# Mutations in a minibinder designed against papillomavirus protein E6

The starting design was a helical minibinder of 91 residues, modelled against protein E6 from Firstpapillomavirinae. All structures and outcomes were computed, and none was tested experimentally.

Target sequence: MPDNAFTSLSCLWCKNKLKRVDALRCELKDIQPVTRDGFVFAACTGCLELALWMERNVFPGIVVHPGDCSSNPPWITSLRIRCMYCGAKLTADEKDRHRYFEEPYVSFRGRVRGRCYDCCRDGTRPQYKQGASE

Starting design: NILLEDSDSEAKEFIKQIYKMLALFFGGNEKKVYEFFKELEKEYGVDFSTMTKEELQEAFVKIFRNNKKGKKILNAFLSEMDDLLGEDEQQ

Predicted starting complex, target first:
Amino acid sequence: MPDNAFTSLSCLWCKNKLKRVDALRCELKDIQPVTRDGFVFAACTGCLELALWMERNVFPGIVVHPGDCSSNPPWITSLRIRCMYCGAKLTADEKDRHRYFEEPYVSFRGRVRGRCYDCCRDGTRPQYKQGASE
Amino acid sequence: NILLEDSDSEAKEFIKQIYKMLALFFGGNEKKVYEFFKELEKEYGVDFSTMTKEELQEAFVKIFRNNKKGKKILNAFLSEMDDLLGEDEQQ
Repeated sequence: MPDNAFTSLSCLWCKNKLKRVDALRCELKDIQPVTRDGFVFAACTGCLELALWMERNVFPGIVVHPGDCSSNPPWITSLRIRCMYCGAKLTADEKDRHRYFEEPYVSFRGRVRGRCYDCCRDGTRPQYKQGASE
Repeated sequence: NILLEDSDSEAKEFIKQIYKMLALFFGGNEKKVYEFFKELEKEYGVDFSTMTKEELQEAFVKIFRNNKKGKKILNAFLSEMDDLLGEDEQQ
């Protein structure tokens, strides 16, 4: 794996140095490095996925329907939408998948979440089902 | 059976992740994190070391919803996630 901007960074939460695969994932997800006490941090996969898990299990979800079948509206195309499972930034094609399949987005704590392709294919990461945990 | 061993390992991994993520709130003081776990065990009448991953998940969801210190910890935790995901300005 070639080096990238995240290769030398540690996870903000667990403080472990990123594994090379985690550094690659941060780049692919467009993770925003943060500075705390003069040190720059990112997120390892495990901690990020745990944080997202806590968000969707602790906070109520509000269903947000995708645009009509013909095209995504500007508020969707311009909005940074992260995958609810892995935090990947949804591409235009991934937003189109939500529209084509009429898969709802969900808002937790005012942040709109969807599903990226990889998590959609996972088989263990279903689309949001309102009221399943009620 | 490998699946049974993986289930026990999953519970221990979950607790380890919770522990490490709570350390941010306590400034890296692992003793205070451990003491917080013991306070929770006493308050809720549980022994986390005997619980499955699913039982731990359910317990910590309740704790983060209802325990005052737990709620503060989760909010601080997710505030850091907002920064890392570039979402502190988009809500």

The binder's helix 4 lay along the target's Leu12, Trp13 and Ala51, with acidic residues in and beyond it meeting target arginines. Helix 3 rested on the target's Trp53, Met54 and Val58, and helix 1 reached its Cys14 and Leu50. Every mutation below was made in the binder.

## Mutant 1: p.Gln57Phe and p.Phe64Tyr

In helix 3, Gln57 had rested on the target's Trp53, and Phe64 on its Met54 and Val58. In the predictions, the pair appeared to compromise binding. Phe57 moved to the target's Asn57 and Tyr64 to its Val58 and Phe59, while binder Val61 also left Trp53. Poorer coverage of that tryptophan may have contributed, and the starting design was kept.

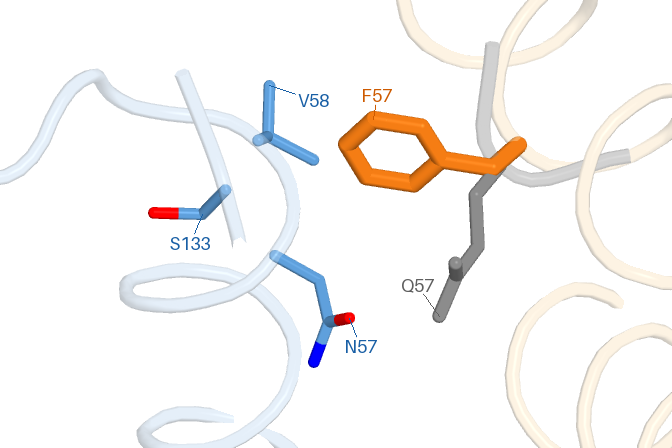
p.Gln57Phe near the target's Asn57 and Val58, with the old binder superposed on the new pose; the old side chain is gray, the new one orange and target residues blue. Dashes in these pictures mark polar contacts in a single prediction; the discussion ignores those that don't recur across predictions.

## Mutant 2: p.Leu78Ile and p.Gln91Met

Leu78 in helix 4 had touched the target's Ala51, Glu55, Phe59 and Arg109, while the terminal Gln91 had no stable contact. Predicted binding with these mutations held. Ile78 lost only Phe59 and Met91 stayed free, suggesting that a similar aliphatic group could serve at position 78. Neither was retained.

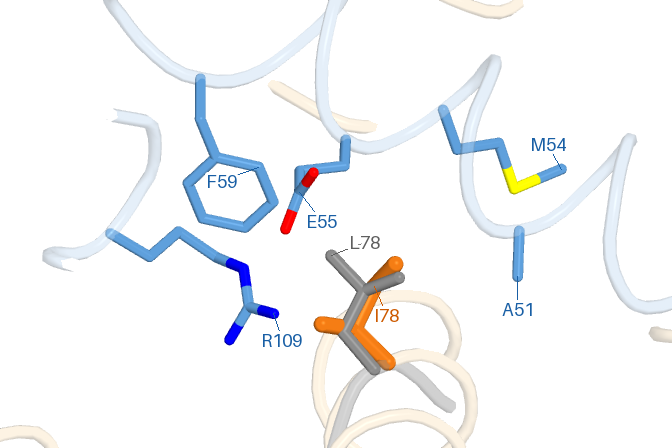
p.Leu78Ile with the target's Ala51, Glu55, Phe59 and Arg109.

## Mutant 3: p.Phe64Leu and p.Leu74Arg

Both Phe64 and Leu74 had covered the target's Met54 and Val58, and Leu74 also reached its Phe59. Modelled affinity stayed at the level of the best design so far. Leu64 kept both partners, and Arg74 kept Val58 and Phe59, perhaps because arginine's aliphatic stem can stand in for leucine. The pair was set aside.

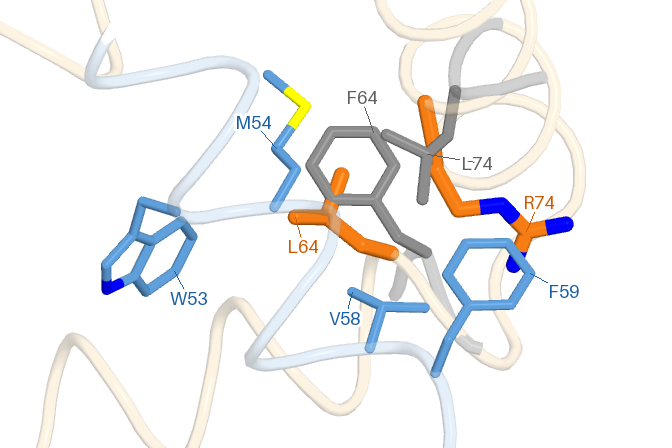
p.Phe64Leu and p.Leu74Arg with the target's Met54, Val58 and Phe59.

## Mutant 4: p.Glu80Thr and p.Gln90Asn

Glu80 in helix 4 had lain against the target's Leu12 and Trp13 and formed a salt bridge with its Arg36. Gln90 had only grazed the target's Arg80. The mutations probably made no difference to predicted binding and were not kept. Thr80 preserved the packing without the salt bridge, which therefore seemed dispensable, and Asn90 made no lasting contact.

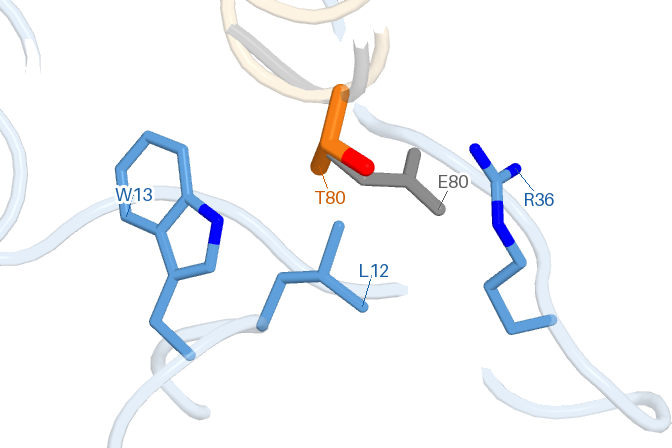
p.Glu80Thr with the target's Leu12, Trp13 and Arg36.

## Mutant 5: p.Arg65Gly and p.Leu85Lys

Arg65 in helix 3 had hydrogen-bonded to the backbone of the target's Asn57 and Val58 and leaned on Val58. Leu85, ending helix 4, had packed against the target's Arg82, with backbone hydrogen bonds to its Arg80 and Arg82. There was reason to expect weaker binding from this pair. Gly65 hardly reached the target, and Lys85 lost the Arg80 bond and placed a positive charge near the target's Arg111 and Arg113. Either lost contact or repulsion could have been responsible, and both mutations were dropped.

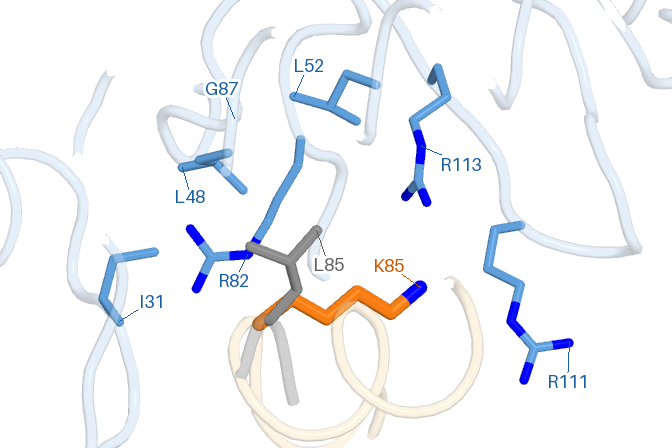
p.Leu85Lys with the target's Leu48, Arg82, Arg111 and Arg113.

## Mutant 6: p.Arg65Lys

Arg65, with its hydrogen bonds to the target's Asn57 and Val58, was next replaced alone. Versus the best design so far, this mutant was predicted to bind about equally well. Lys65 still lay on Val58 but formed no such bonds, implying that they contributed little. Arginine was left in place.

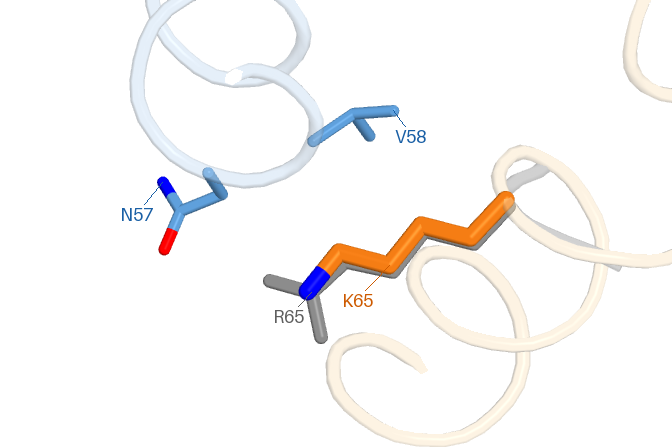
p.Arg65Lys with the target's Asn57 and Val58.

## Mutant 7: p.Gln17Val and p.Leu84Phe

Gln17 in helix 1 had hydrogen-bonded to the backbone of the target's Gly46 and touched its Leu50. Leu84 in helix 4 had sat among the target's Trp13, Ile31, Val34 and Ala42, bonded backbone to backbone with its Gln32. In the model, the pair appeared to weaken binding and was discarded. Phe84 kept its predecessor's contacts and added the target's Leu12 and Ala43. Val17 touched the target's Cys47 and Leu50 but could not make the Gly46 bond, a possible source of the loss.

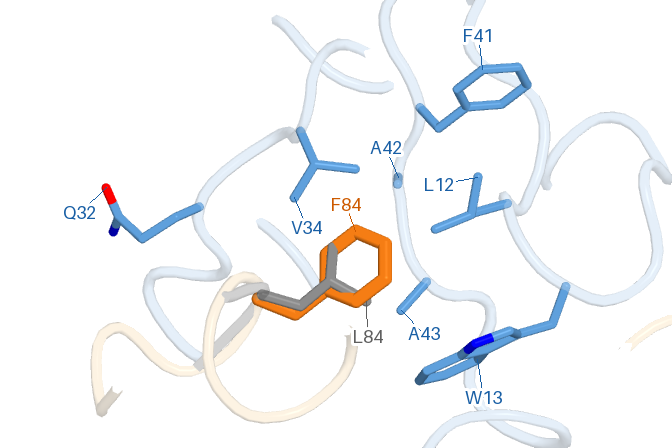
p.Leu84Phe with the target's Leu12, Trp13, Gln32, Val34, Ala42 and Ala43.

## Mutant 8: p.Leu24Met and p.Met81Thr

Leu24 in helix 1 had brushed the target's Leu12, Trp13 and Lys15. Met81 in helix 4 had reached its Trp13, Leu48, Ala51, Leu52 and Glu55. Computed binding with these mutations was essentially unchanged, and they were not adopted. Thr81 retained only Trp13, which Met24 now also touched. Either methionine had gained little from its reach at position 81, or Met24 compensated.

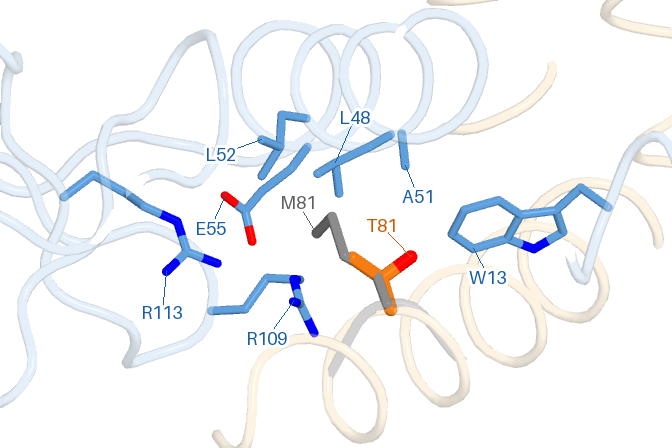
p.Met81Thr with the target's Trp13, Leu48, Ala51, Leu52 and Glu55.

## Mutant 9: p.Gln91Asp

Gln91, the binder's last residue, had no persistent partner. Predicted affinity matched that of the best design so far. Asp91 likewise stayed clear of the target, presumably too far from its arginines for the charge to matter. It was not retained.

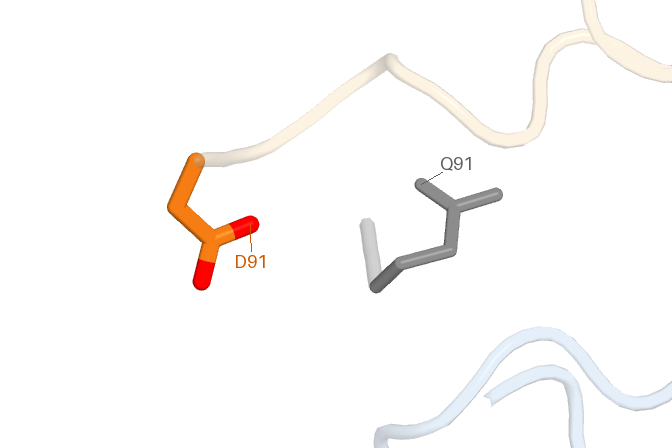
p.Gln91Asp, with the old binder superposed on the new pose and no target residue near enough to draw.

## Mutant 10: p.Leu84Phe

Leu84, among the target's Trp13, Ile31, Val34 and Ala42, was now mutated alone. The change probably left predicted binding as it was, and leucine was kept. Phe84 again added the target's Leu12 and Ala43, so the site seemed to accept a ring without rewarding it. This pointed to p.Gln17Val as the likelier liability in mutant 7.

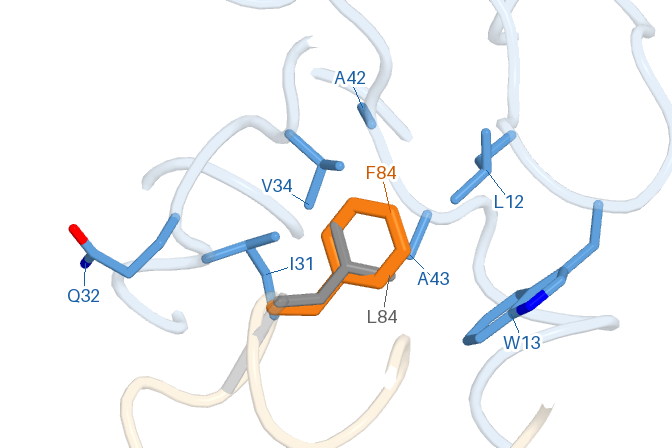
p.Leu84Phe with the target's Leu12, Trp13, Ile31, Val34, Ala42 and Ala43.

## Mutant 11: p.Ala23Leu and p.Glu80Leu

Ala23 in helix 1 had no regular target contact, while Glu80 had touched the target's Leu12 and Trp13 and paired with its Arg36. The models gave reason to expect stronger binding, and this mutant became the best design so far. Leu80 kept the packing without the salt bridge, and binder Phe77 gained a backbone hydrogen bond to Trp13. Leucine plausibly suited this nonpolar patch better than glutamate. Leu23 stayed off the target but might have steadied the binder, so neither mutation could be credited alone.

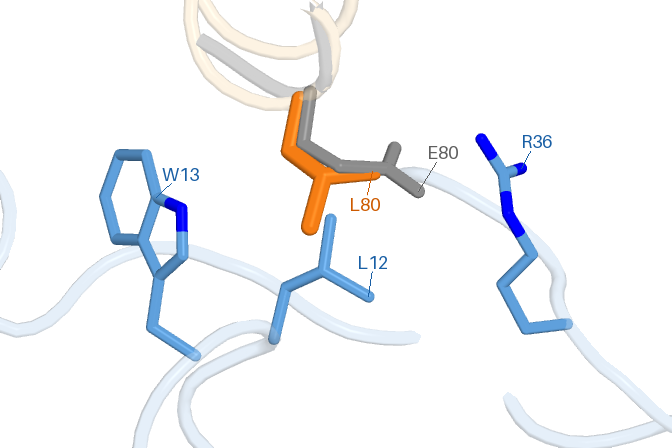
p.Glu80Leu with the target's Leu12, Trp13 and Arg36.

## Mutant 12: p.Leu80Ala and p.Asp82Thr

Leu80 had covered the target's Leu12 and Trp13, and nearby Asp82 had formed salt bridges with its Arg109 and Arg111. Versus the best design so far, the mutant was probably the weaker predicted binder. Ala80 no longer reached Leu12, and Thr82 scarcely met the arginines. Lost packing, lost charge pairing or both could explain the result, and the pair was rejected.

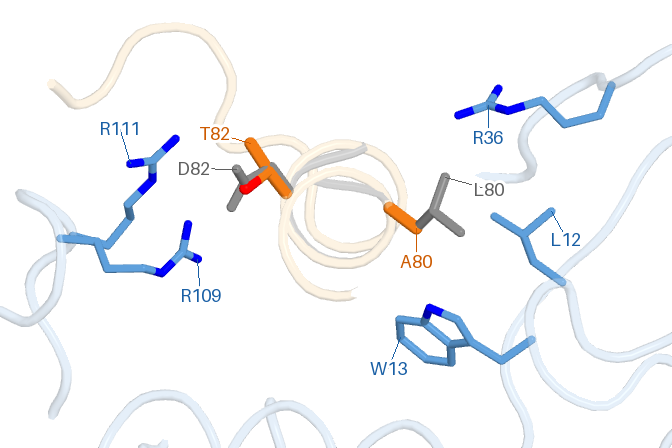
p.Leu80Ala and p.Asp82Thr with the target's Leu12, Trp13, Arg109 and Arg111.

## Mutant 13: p.Val61Leu and p.Leu80Tyr

Val61 in helix 3 had touched the target's Trp53, Asn57 and Val58, and Leu80 its Leu12 and Trp13. In the calculations, the pair appeared neutral for binding and was not carried forward. Leu61 gave up Val58, whereas Tyr80 kept both partners, suggesting that a ring could also cover that patch.

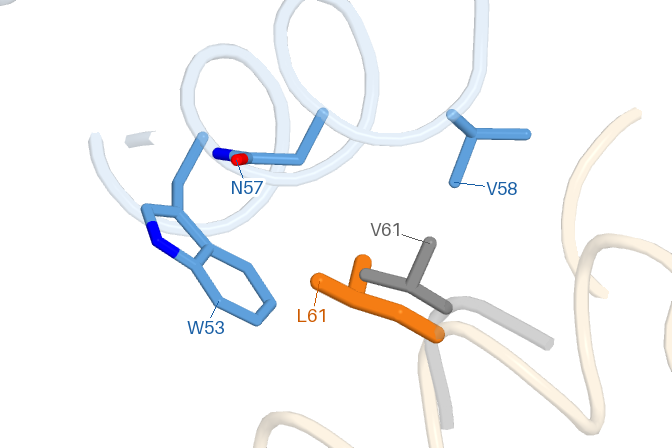
p.Val61Leu with the target's Trp53, Asn57 and Val58.

## Mutant 14: p.Leu80Ile and p.Leu84Thr

Leu80 and Leu84 had both rested on the target's Leu12 and Trp13, with Leu84 extending to its Ile31, Val34 and Ala42. Modelled binding with the pair held steady, and both leucines stayed. Ile80 preserved its contacts. Thr84 packed only against the target's Ala43 but kept the backbone bond to its Gln32, which may have mattered more than side-chain bulk.

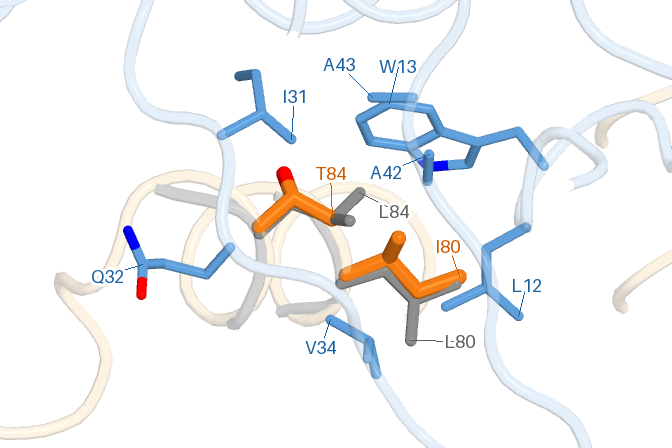
p.Leu80Ile and p.Leu84Thr with the target's Leu12, Trp13, Gln32 and Ala43.

## Mutant 15: p.Met81Tyr

Met81 had extended between the target's Trp13 and its helical Leu48, Ala51, Leu52 and Glu55. Predicted affinity improved over the best design so far, which this mutant replaced. Tyr81 lay against the target's Trp13, Cys47, Leu48 and Ala51. Binder Gln17 gained packing and a backbone hydrogen bond with Trp13, although binder Phe14 left the target's Trp53. A rigid ring probably fitted this largely nonpolar site better than flexible methionine or small threonine.

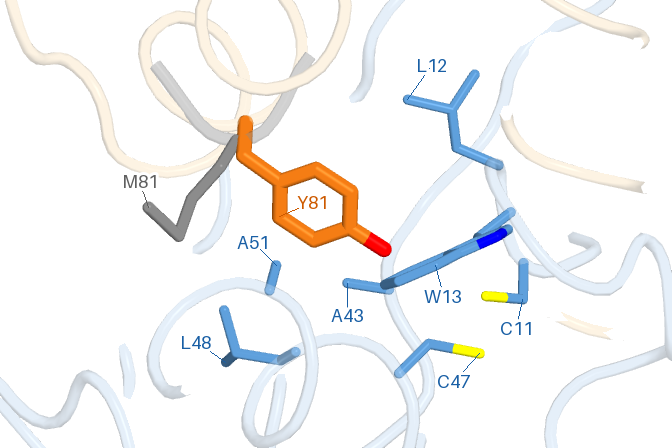
p.Met81Tyr with the target's Trp13, Cys47, Leu48 and Ala51.

## Mutant 16: p.Gln17Leu and p.Leu85Asn

Gln17 now touched the target's Trp13 and Leu50, with a backbone hydrogen bond to Trp13. Leu85 lay on the target's Leu48 and Arg82, its backbone bonded to Arg80 and Arg82. The pair probably impaired predicted binding severely and was dropped. Leu17 lost Trp13 and sat on the target's Gly46 and Leu50. Asn85 gained a hydrogen bond to Arg82 but lost Leu48 and the Arg80 bond. Both sites may have suffered, and their shares could not be separated.

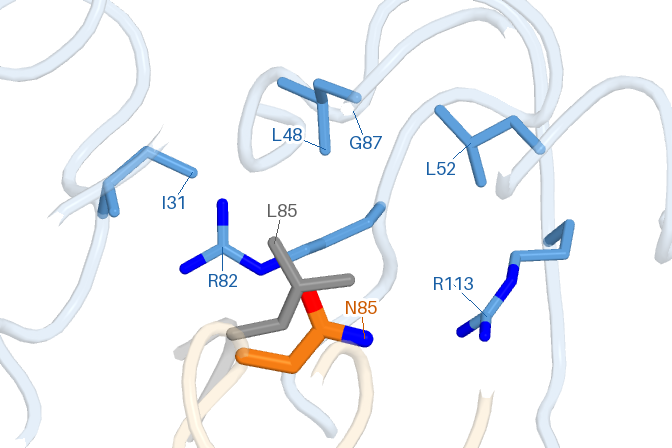
p.Leu85Asn with the target's Ile31, Leu48, Leu52 and Arg82.

## Mutant 17: p.Leu85Met

Leu85, packed against the target's Leu48 and Arg82, was replaced alone. The predictions gave reason to expect weaker binding, so leucine was kept. Met85 preserved the packing and backbone bonds and added the target's Ile31 and Gly87, so local contacts did not explain the decline. Elsewhere, binder Gln17 left the target's Trp13 and binder Lys20 lost its bond to the target's Cys14, hinting that helix 1 had shifted.

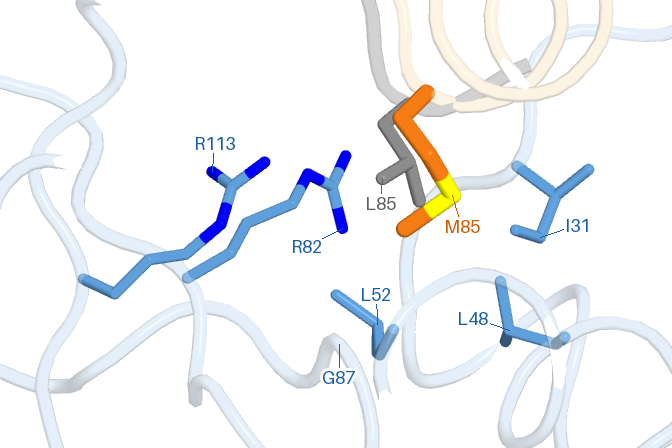
p.Leu85Met with the target's Ile31, Leu48, Arg82 and Gly87.

## The final design

The best design overall was mutant 15, carrying p.Ala23Leu, p.Glu80Leu and p.Met81Tyr. It was predicted to bind far better than the starting design, with a confidently modelled interface.

Final sequence: NILLEDSDSEAKEFIKQIYKMLLLFFGGNEKKVYEFFKELEKEYGVDFSTMTKEELQEAFVKIFRNNKKGKKILNAFLSLYDDLLGEDEQQ

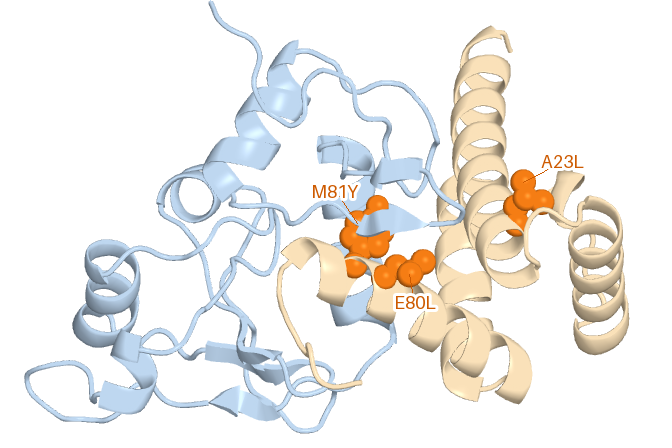
The final complex, with the target in pale blue, the binder in pale orange and the side chains differing from the start as orange spheres.

## What the predictions favored

Helix 4 carried most of the interface. The predictions favored tyrosine at binder position 81, between the target's Trp13 and Ala51, and a sizeable hydrophobic residue at 80, over its Leu12. Leucine was preferred at 85, beside the target's Leu48 and Arg82, and glutamine at 17, beside its Trp13 and Leu50. Binder Asp82, Glu87 and Asp88 complemented the target's Arg109, Arg111 and Arg113, although none was tested alone.

Binder positions 61, 64, 74 and 78 supplied nonpolar cover from the target's Ala51 to Phe59 and tolerated some substitution. Position 84 accepted several side chains, all preserving the backbone bond to the target's Gln32, and the last two residues seemed unimportant.

The predictions argued against methionine at binder position 85. From paired mutations, they also cautioned against polar or positive residues there, aliphatic residues at 17, Phe57 together with Tyr64, and shrinking 80 while removing the charge at 82. Extra contacts alone did not reliably improve predicted binding.